The target was an N-acetyltransferase from Vibrionaceae.

Target sequence: MVGKNQQVSVERYDAESDYDFEPFDCGIEHLNQFLKSRMHKEADKGLLVPYLCFYLNDEGKKEVIGYFTLSSGSIEKAALTVRPRRDVSYSTVPCILLGRLAVCQSVQGQGLGKFLLGKAILQSLVSSKAIGVYAIALRAEEHNWPFYLQAGFTQSKHHDGKTFFYSLKQAEQYYKTLAKPR

Starting binder sequence: SDEDDEEKAEMMRNFMNGFAPMAPFLGDYQEDFEELLSIHKAHDAGKMSNDEALEAARKLYAKLEAKYKETGDTNVALIRFISAPFMYLLQ

Co-folded model of the target and the binder:
Amino acid sequence: MVGKNQQVSVERYDAESDYDFEPFDCGIEHLNQFLKSRMHKEADKGLLVPYLCFYLNDEGKKEVIGYFTLSSGSIEKAALTVRPRRDVSYSTVPCILLGRLAVCQSVQGQGLGKFLLGKAILQSLVSSKAIGVYAIALRAEEHNWPFYLQAGFTQSKHHDGKTFFYSLKQAEQYYKTLAKPR
Amino acid sequence: SDEDDEEKAEMMRNFMNGFAPMAPFLGDYQEDFEELLSIHKAHDAGKMSNDEALEAARKLYAKLEAKYKETGDTNVALIRFISAPFMYLLQ
């Protein structure tokens, strides 16, 4: 049981750290295998940045119970709105891709997924201060659509309807307003 | 002030609510986030005006800002980020 008397931590994957991936099972085999066998290679190649959520188990190891990945990417400008964009200087816009978000089955339904999603959006906002990034974006299968819609993501009507995005420019403006009380 | 503004306000209001399930994972800041959620609920139910909700939220933000300045704890930054659309709406 995680969460009641255990504190979880989220950190960027560190190849020198002593993680325990063996008990991880989110119920989706390709996401299990990514964590266990592919993640370190893709991270080493600079293709993505993994973030791991863990608690310290009885043996003192970092037992991973959730993760997400962020990478750079782009999405078609048509995917970002239900109406045509008037300023069409580019066919695509830069984004951060939330390529994967997974939580162990044993702790699903406890809010950890939303906690990790919040961390992913916040990390994306921080990164957008260093380089031009319009949105965090992802693709989701239909059974996960309520999860992202409830978190304020916009579902693109473009193509198959599986692309979801959240504007980081708008989020930045809300955040700046907090710094100036009226 | 008109129907388009109310639709935008509804979108901003829903953002923080969508993250309510994350509260148990915020460590020492769980109660602070739950207090913001309570202010949101009271405002949504018409039990608080914009000014009343803003005043209550500003007191909580001052506490969180002090904690953030001392610790740099990313959970405080997360709470501020997730609640920002609601705070924008109140102003």

Each variant's structure and change in binding were computed predictions, not measurements.

The first variant carried F25Q in helix 1 of the binder, where Phe25 lay against target residues Val8, Gln110, Gly111, Leu112 and Phe115. Predicted binding was essentially unchanged, and the starting design remained the parent sequence. Gln25 gave up Val8 and Gly111, kept Leu112 and Phe115, and formed a hydrogen bond to the Gln110 backbone. That bond may have offset the loss of the ring.

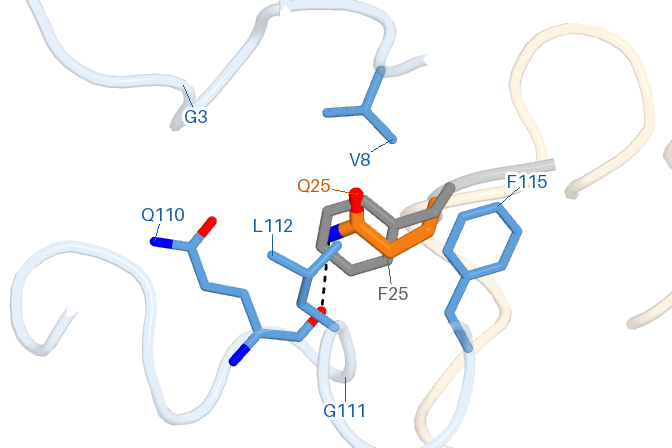
F25Q, with the old side chain in gray, the new in orange, and target residues including Val8, Gln110, Leu112 and Phe115 in blue. Dashes in these pictures mark polar contacts in a single prediction; the description keeps to bonds found in a majority of the models.

Earlier in the same helix, F15L replaced a ring that touched the target's Ala151 and Tyr166. The variant scored about level with the parent sequence and was set aside. Leu15 reached only Ala151, but binder Phe81 picked up Tyr166, and binder Lys8 formed hydrogen bonds to the target's Thr154 and Gly152 backbone, perhaps compensating for the smaller side chain.

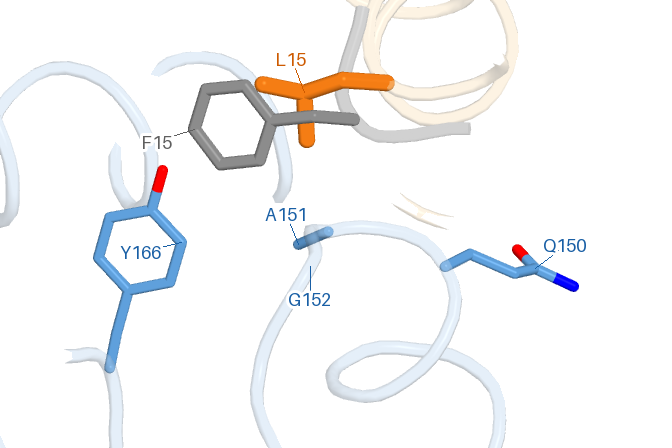
F15L beside target residues Ala151 and Tyr166.

M12Y and F15W were made together in helix 1. Met12 had rested on target Tyr174, and Phe15 on target Ala151 and Tyr166. The calculation showed no real preference, so neither substitution was kept. Both new residues retained those partners, and Trp15 added a hydrogen bond to the Ala151 backbone. There appeared to be room for larger aromatic groups but little reward for them.

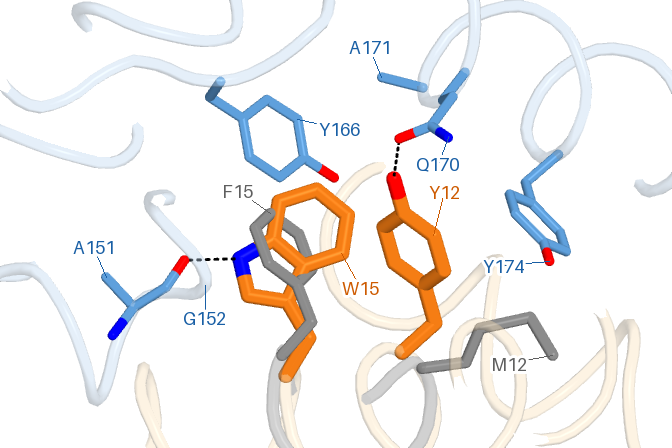
M12Y and F15W near target residues Ala151, Tyr166 and Tyr174.

In helix 4, L78F altered a leucine seated against the target's Phe115, Gly118, Lys119 and Leu122. This substitution was predicted to diminish binding sharply and was discarded. Phe78 lacked the Leu122 contact, while binder Phe19 lost target Leu117 and binder Leu26 lost Phe115. A glycine on a target helix lets a partner approach closely, and the larger, rigid ring probably disturbed that close fit.

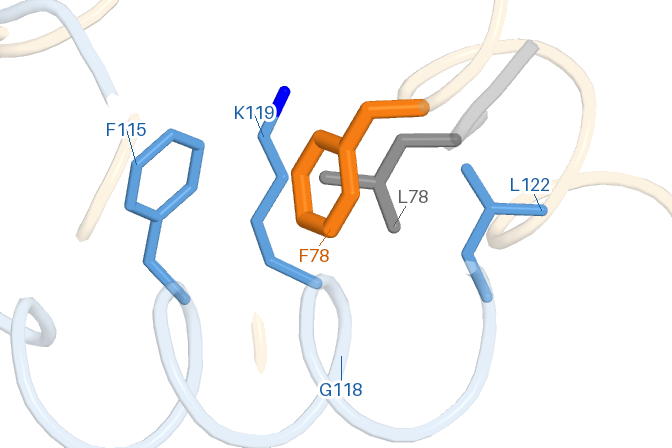
L78F against target residues Phe115, Gly118, Lys119 and Leu122.

The next variant combined L78F, at that same site over target Gly118, with Y88L farther along helix 4, where Tyr88 touched target Tyr174 and Thr177. It scored far below the parent sequence. Leu88 preserved both of the tyrosine's contacts, whereas Phe78 again missed target Leu122, and binder Phe19 and Met22 shed contacts. Given its effect alone, L78F was the likely cause.

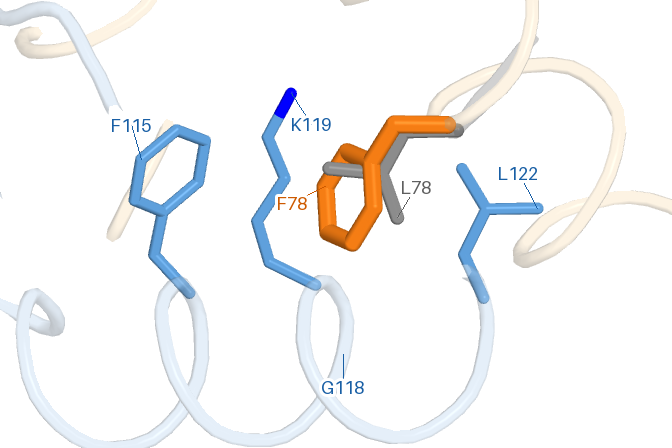
L78F in the variant also carrying Y88L, with target residues Phe115, Gly118, Lys119 and Leu122.

Y88I changed only the tyrosine lying on target Tyr174 and Thr177. Computed binding held steady, and the parent sequence was retained. Ile88 met the same partners, which suggested that an aliphatic side chain could serve here as well as an aromatic one.

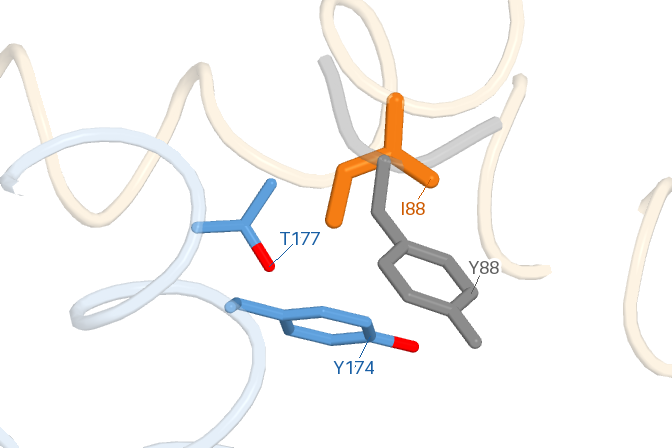
Y88I beside target residues Tyr174 and Thr177.

Back in helix 1, M22H replaced a methionine that lay across the target's Lys114 and Phe115. The calculation strongly disfavored it. His22 kept Phe115 and formed a hydrogen bond to the backbone of target Gly111, but lost Lys114. Binder Phe19 also parted from target Leu117 and Ala151, and binder Leu78 from target Lys119. A flexible, nonpolar chain apparently fitted this site better than a polar ring, even one making a hydrogen bond. Met22 stayed.

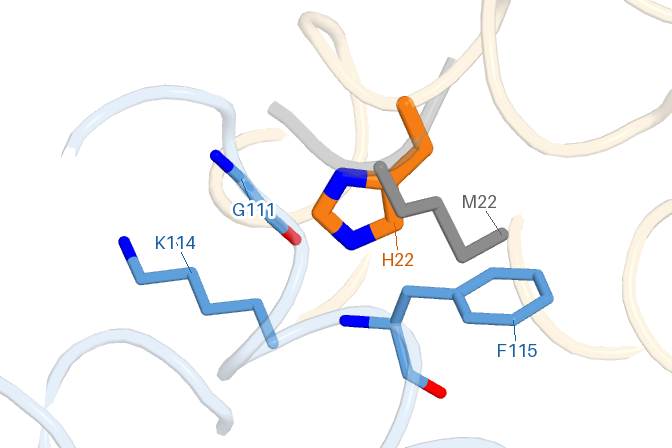
M22H among target residues Gly111, Lys114 and Phe115.

R80Q in helix 4 was paired with Q91N at the binder's C terminus. Arg80 had only grazed target Tyr175 and Leu178, and Gln91 had brushed target Thr177. The pair made no appreciable difference to predicted binding and was not adopted. Gln80 settled against Tyr175, while Asn91 made only glancing contact with Leu178. These positions seemed too peripheral to matter much.

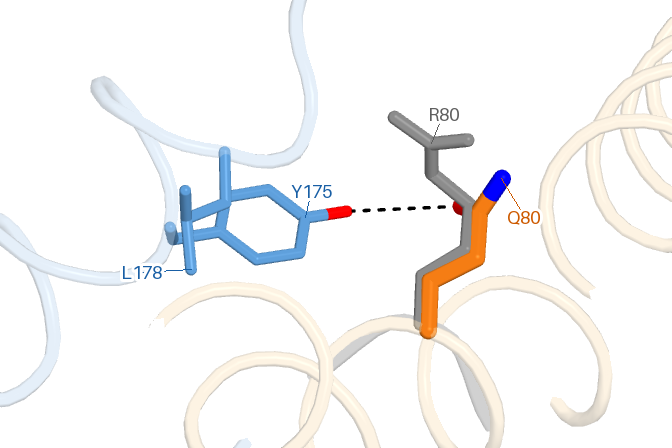
R80Q near target residues Tyr175 and Leu178.

G18F and L26V both fell in helix 1. Gly18 had made a hydrogen bond through its backbone to target Lys114, and Leu26 had touched target Phe115. Together they were predicted to boost binding, and this variant became the parent sequence. Phe18 kept the hydrogen bond and spread its ring over the target's Lys114, Phe147, Gln150 and Ala151. Val26 still met Phe115, and binder Pro21 gained Lys114, although binder Phe15 and Phe19 lost Ala151. Covering a surface that glycine could not reach was a plausible source of the gain, but neither substitution was tested alone.

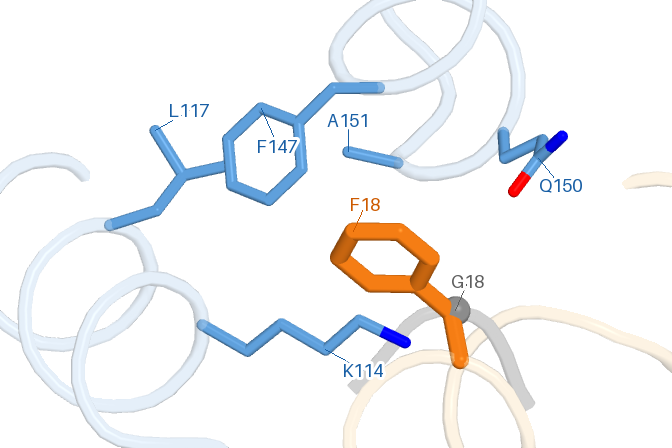
G18F with target residues Lys114, Leu117, Phe147, Gln150 and Ala151.

On this background, F18R replaced the ring lying on target Lys114, Phe147, Gln150 and Ala151, and L78F replaced a leucine now touching target Phe115, Gly118 and Lys119. The variant scored far below its parent sequence and was dropped. Arg18 held only Gln150, and the hydrogen bond to Lys114 vanished. Phe78 kept the leucine's partners and added target Leu122. A positive charge near Lys114 was probably unwelcome, but L78F had already been costly alone, so the loss could not be assigned to arginine.

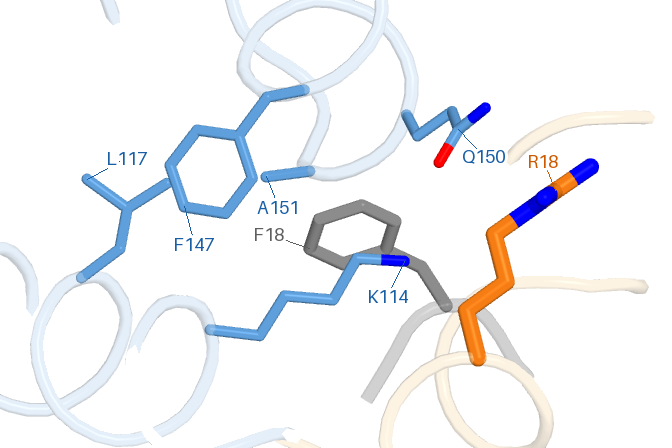
F18R with target residues Lys114, Phe147, Gln150 and Ala151.

R58L changed a helix 3 arginine that had no consistent contact with the target. The calculation was indifferent, and Arg58 was retained. Leu58 did not engage the target either, so exchanging charge for hydrophobicity here presumably offered the interface nothing.

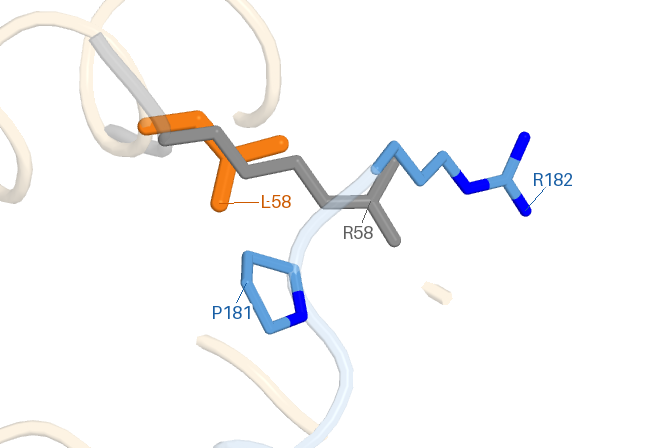
R58L shown with target residues Pro181 and Arg182.

Another variant joined R58G, at that same noncontacting position, to F81H in helix 4, where Phe81 nestled among the target's Ile121, Leu122, Leu125 and Ala171. It scored on a par with the parent sequence, which stayed in place. Of those partners His81 kept only Ile121, but it formed a hydrogen bond to target Tyr166. Binder Thr74 also gained a hydrogen bond to target Lys119, and binder Ala77 met Leu122. These additions may have balanced the lost hydrophobic packing.

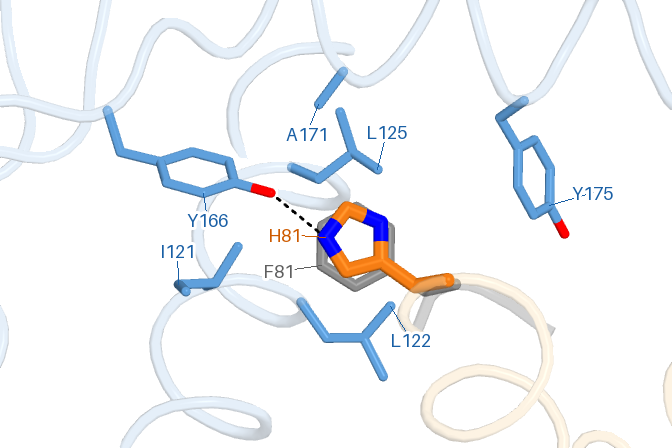
F81H among target residues Ile121, Leu122, Leu125, Tyr166 and Ala171.

F18L and L78M exchanged one hydrophobic residue for another at two sites: Phe18, on target Lys114, Phe147, Gln150 and Ala151, and Leu78, on target Phe115, Gly118 and Lys119. The combination was heavily disfavored by the calculation. Leu18 touched the same residues as the ring but lacked the backbone hydrogen bond to Lys114, and Met78 lost Phe115. Binder Phe15, Phe19 and Phe81 also lost contacts. Shape seemed to matter beyond hydrophobicity at one or both sites, and both parent residues were kept.

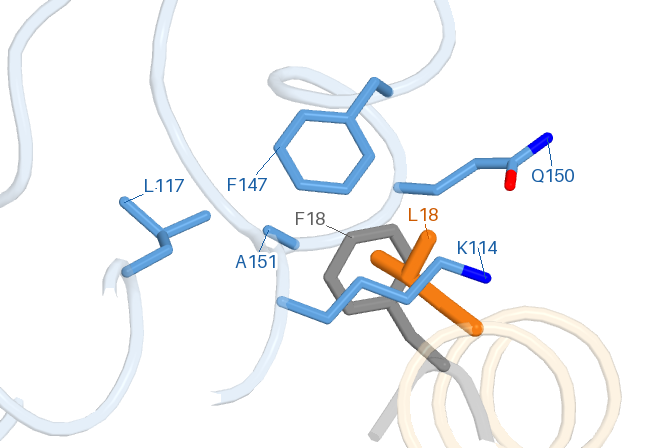
F18L facing target residues Lys114, Phe147, Gln150 and Ala151.

F25Y and Y88F added a hydroxyl to one binder ring and removed it from another. Phe25 had covered target Val8, Gln110, Gly111, Leu112 and Phe115, while Tyr88, in this parent sequence, touched only target Thr177. Predicted binding scarcely moved, and the pair was not carried forward. Tyr25 kept all the old partners and added a hydrogen bond to the Gln110 backbone, whereas Phe88 made no lasting contact. The two effects could have been small or could have cancelled.

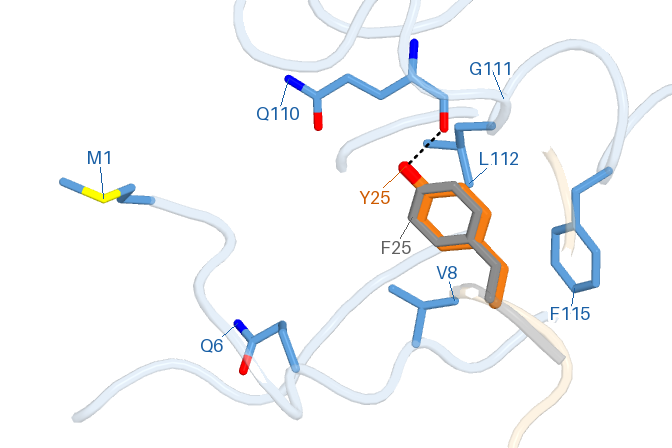
F25Y over target residues Val8, Gln110, Gly111, Leu112 and Phe115.

F19L shortened a helix 1 side chain that reached the target's Lys114 and Gly118. It was predicted to diminish binding, so Phe19 remained. Leu19 had no stable contact with the target, and binder Met12, Phe15 and Pro21 lost contacts too, although helix 4 gained some. Leucine was probably too short to span the gap that the ring had filled.

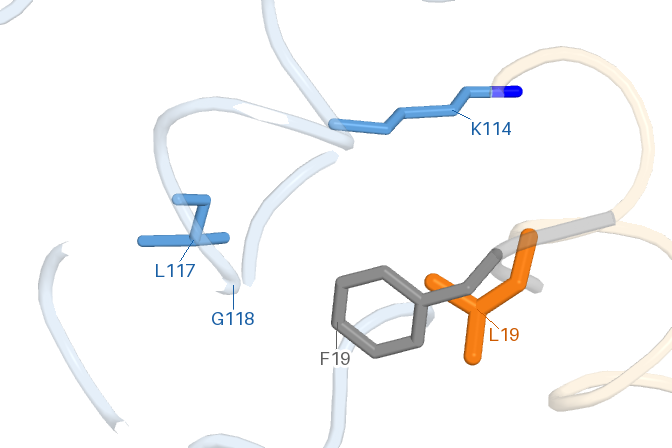
F19L opposite target residues Lys114, Leu117 and Gly118.

P21Y and F25T lay about a turn apart in helix 1. Pro21 had touched target Lys114, and Phe25 the target patch of Val8, Gln110, Gly111, Leu112 and Phe115. The variant scored far below the parent sequence and was rejected. The binder could not be placed reliably on the target, so there were no new contacts to interpret. Threonine may have covered too little of the patch, or tyrosine may have crowded its site, but the cause remained unresolved.

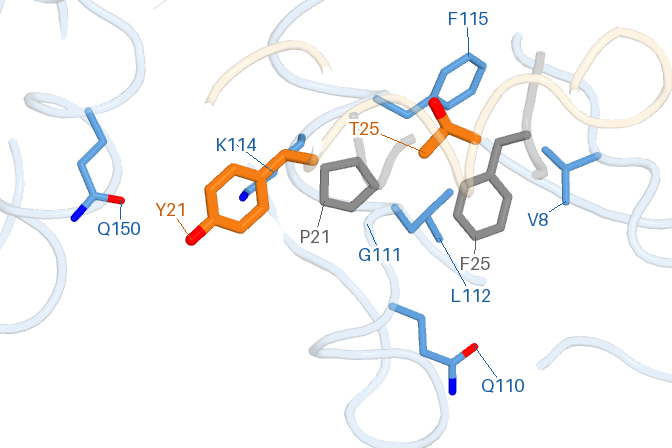
P21Y and F25T laid onto the parent sequence's pose, with target residues Val8, Gln110, Leu112, Lys114 and Phe115.

P85V replaced a proline within helix 4 that leaned on target Tyr174. The calculation favored this variant, and it became the parent sequence. Val85 still touched Tyr174. Earlier in the helix, binder Thr74 gained a hydrogen bond to target Lys119, and binder Asn75 and Ala77 met target Phe115 and Leu122, respectively. Binder Met12 and Phe15 lost their contacts, and Phe18 its hydrogen bond. The same gains had appeared with the disfavored F19L, so they did not explain the outcome by themselves. Proline lacks the backbone NH used in helical hydrogen bonding, and valine may have allowed a more regular helix.

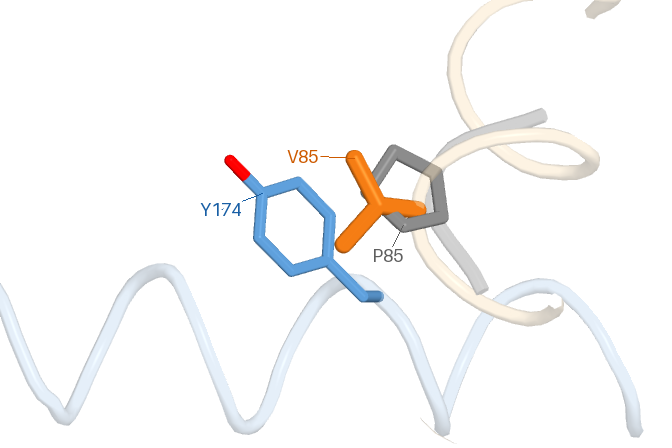
P85V beside target residue Tyr174.

The best design overall carried G18F, L26V and P85V. It scored far above the starting binder, and its interface was predicted with confidence.

Final binder sequence: SDEDDEEKAEMMRNFMNFFAPMAPFVGDYQEDFEELLSIHKAHDAGKMSNDEALEAARKLYAKLEAKYKETGDTNVALIRFISAVFMYLLQ

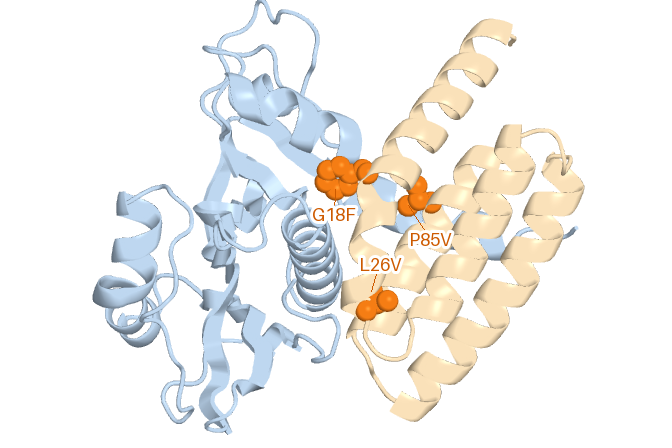
The final complex, with the target in pale blue, the binder in pale orange and the side chains that differ from the start as orange spheres.

Taken together, the predictions favored a largely hydrophobic face, built from binder helices 1 and 4, against the target helix running through Lys114, Phe115, Gly118 and Leu122. On helix 1, the preferred set was Phe18, reaching toward target Phe147 and Ala151 and accompanied by Val26, with Phe19 over Gly118 and a flexible Met22 on Phe115. On helix 4, it was Leu78 close against Gly118 and valine in place of proline at position 85, on target Tyr174. Binder Thr74 and Asn75 bordered this core with hydrogen bonds to target Lys119.

The calculation allowed more freedom at other binder positions, accepting glutamine or tyrosine at 25 and histidine at 81, each with a hydrogen bond, and various hydrophobic residues at 15 and 88. It argued against phenylalanine at 78, histidine at 22 and leucine at 19. It also disfavored arginine or leucine at 18, methionine at 78, and tyrosine at 21 with threonine at 25, although these were seen only in paired substitutions. Where the fit of the nonpolar core was disturbed, an added hydrogen bond was not enough to preserve predicted binding.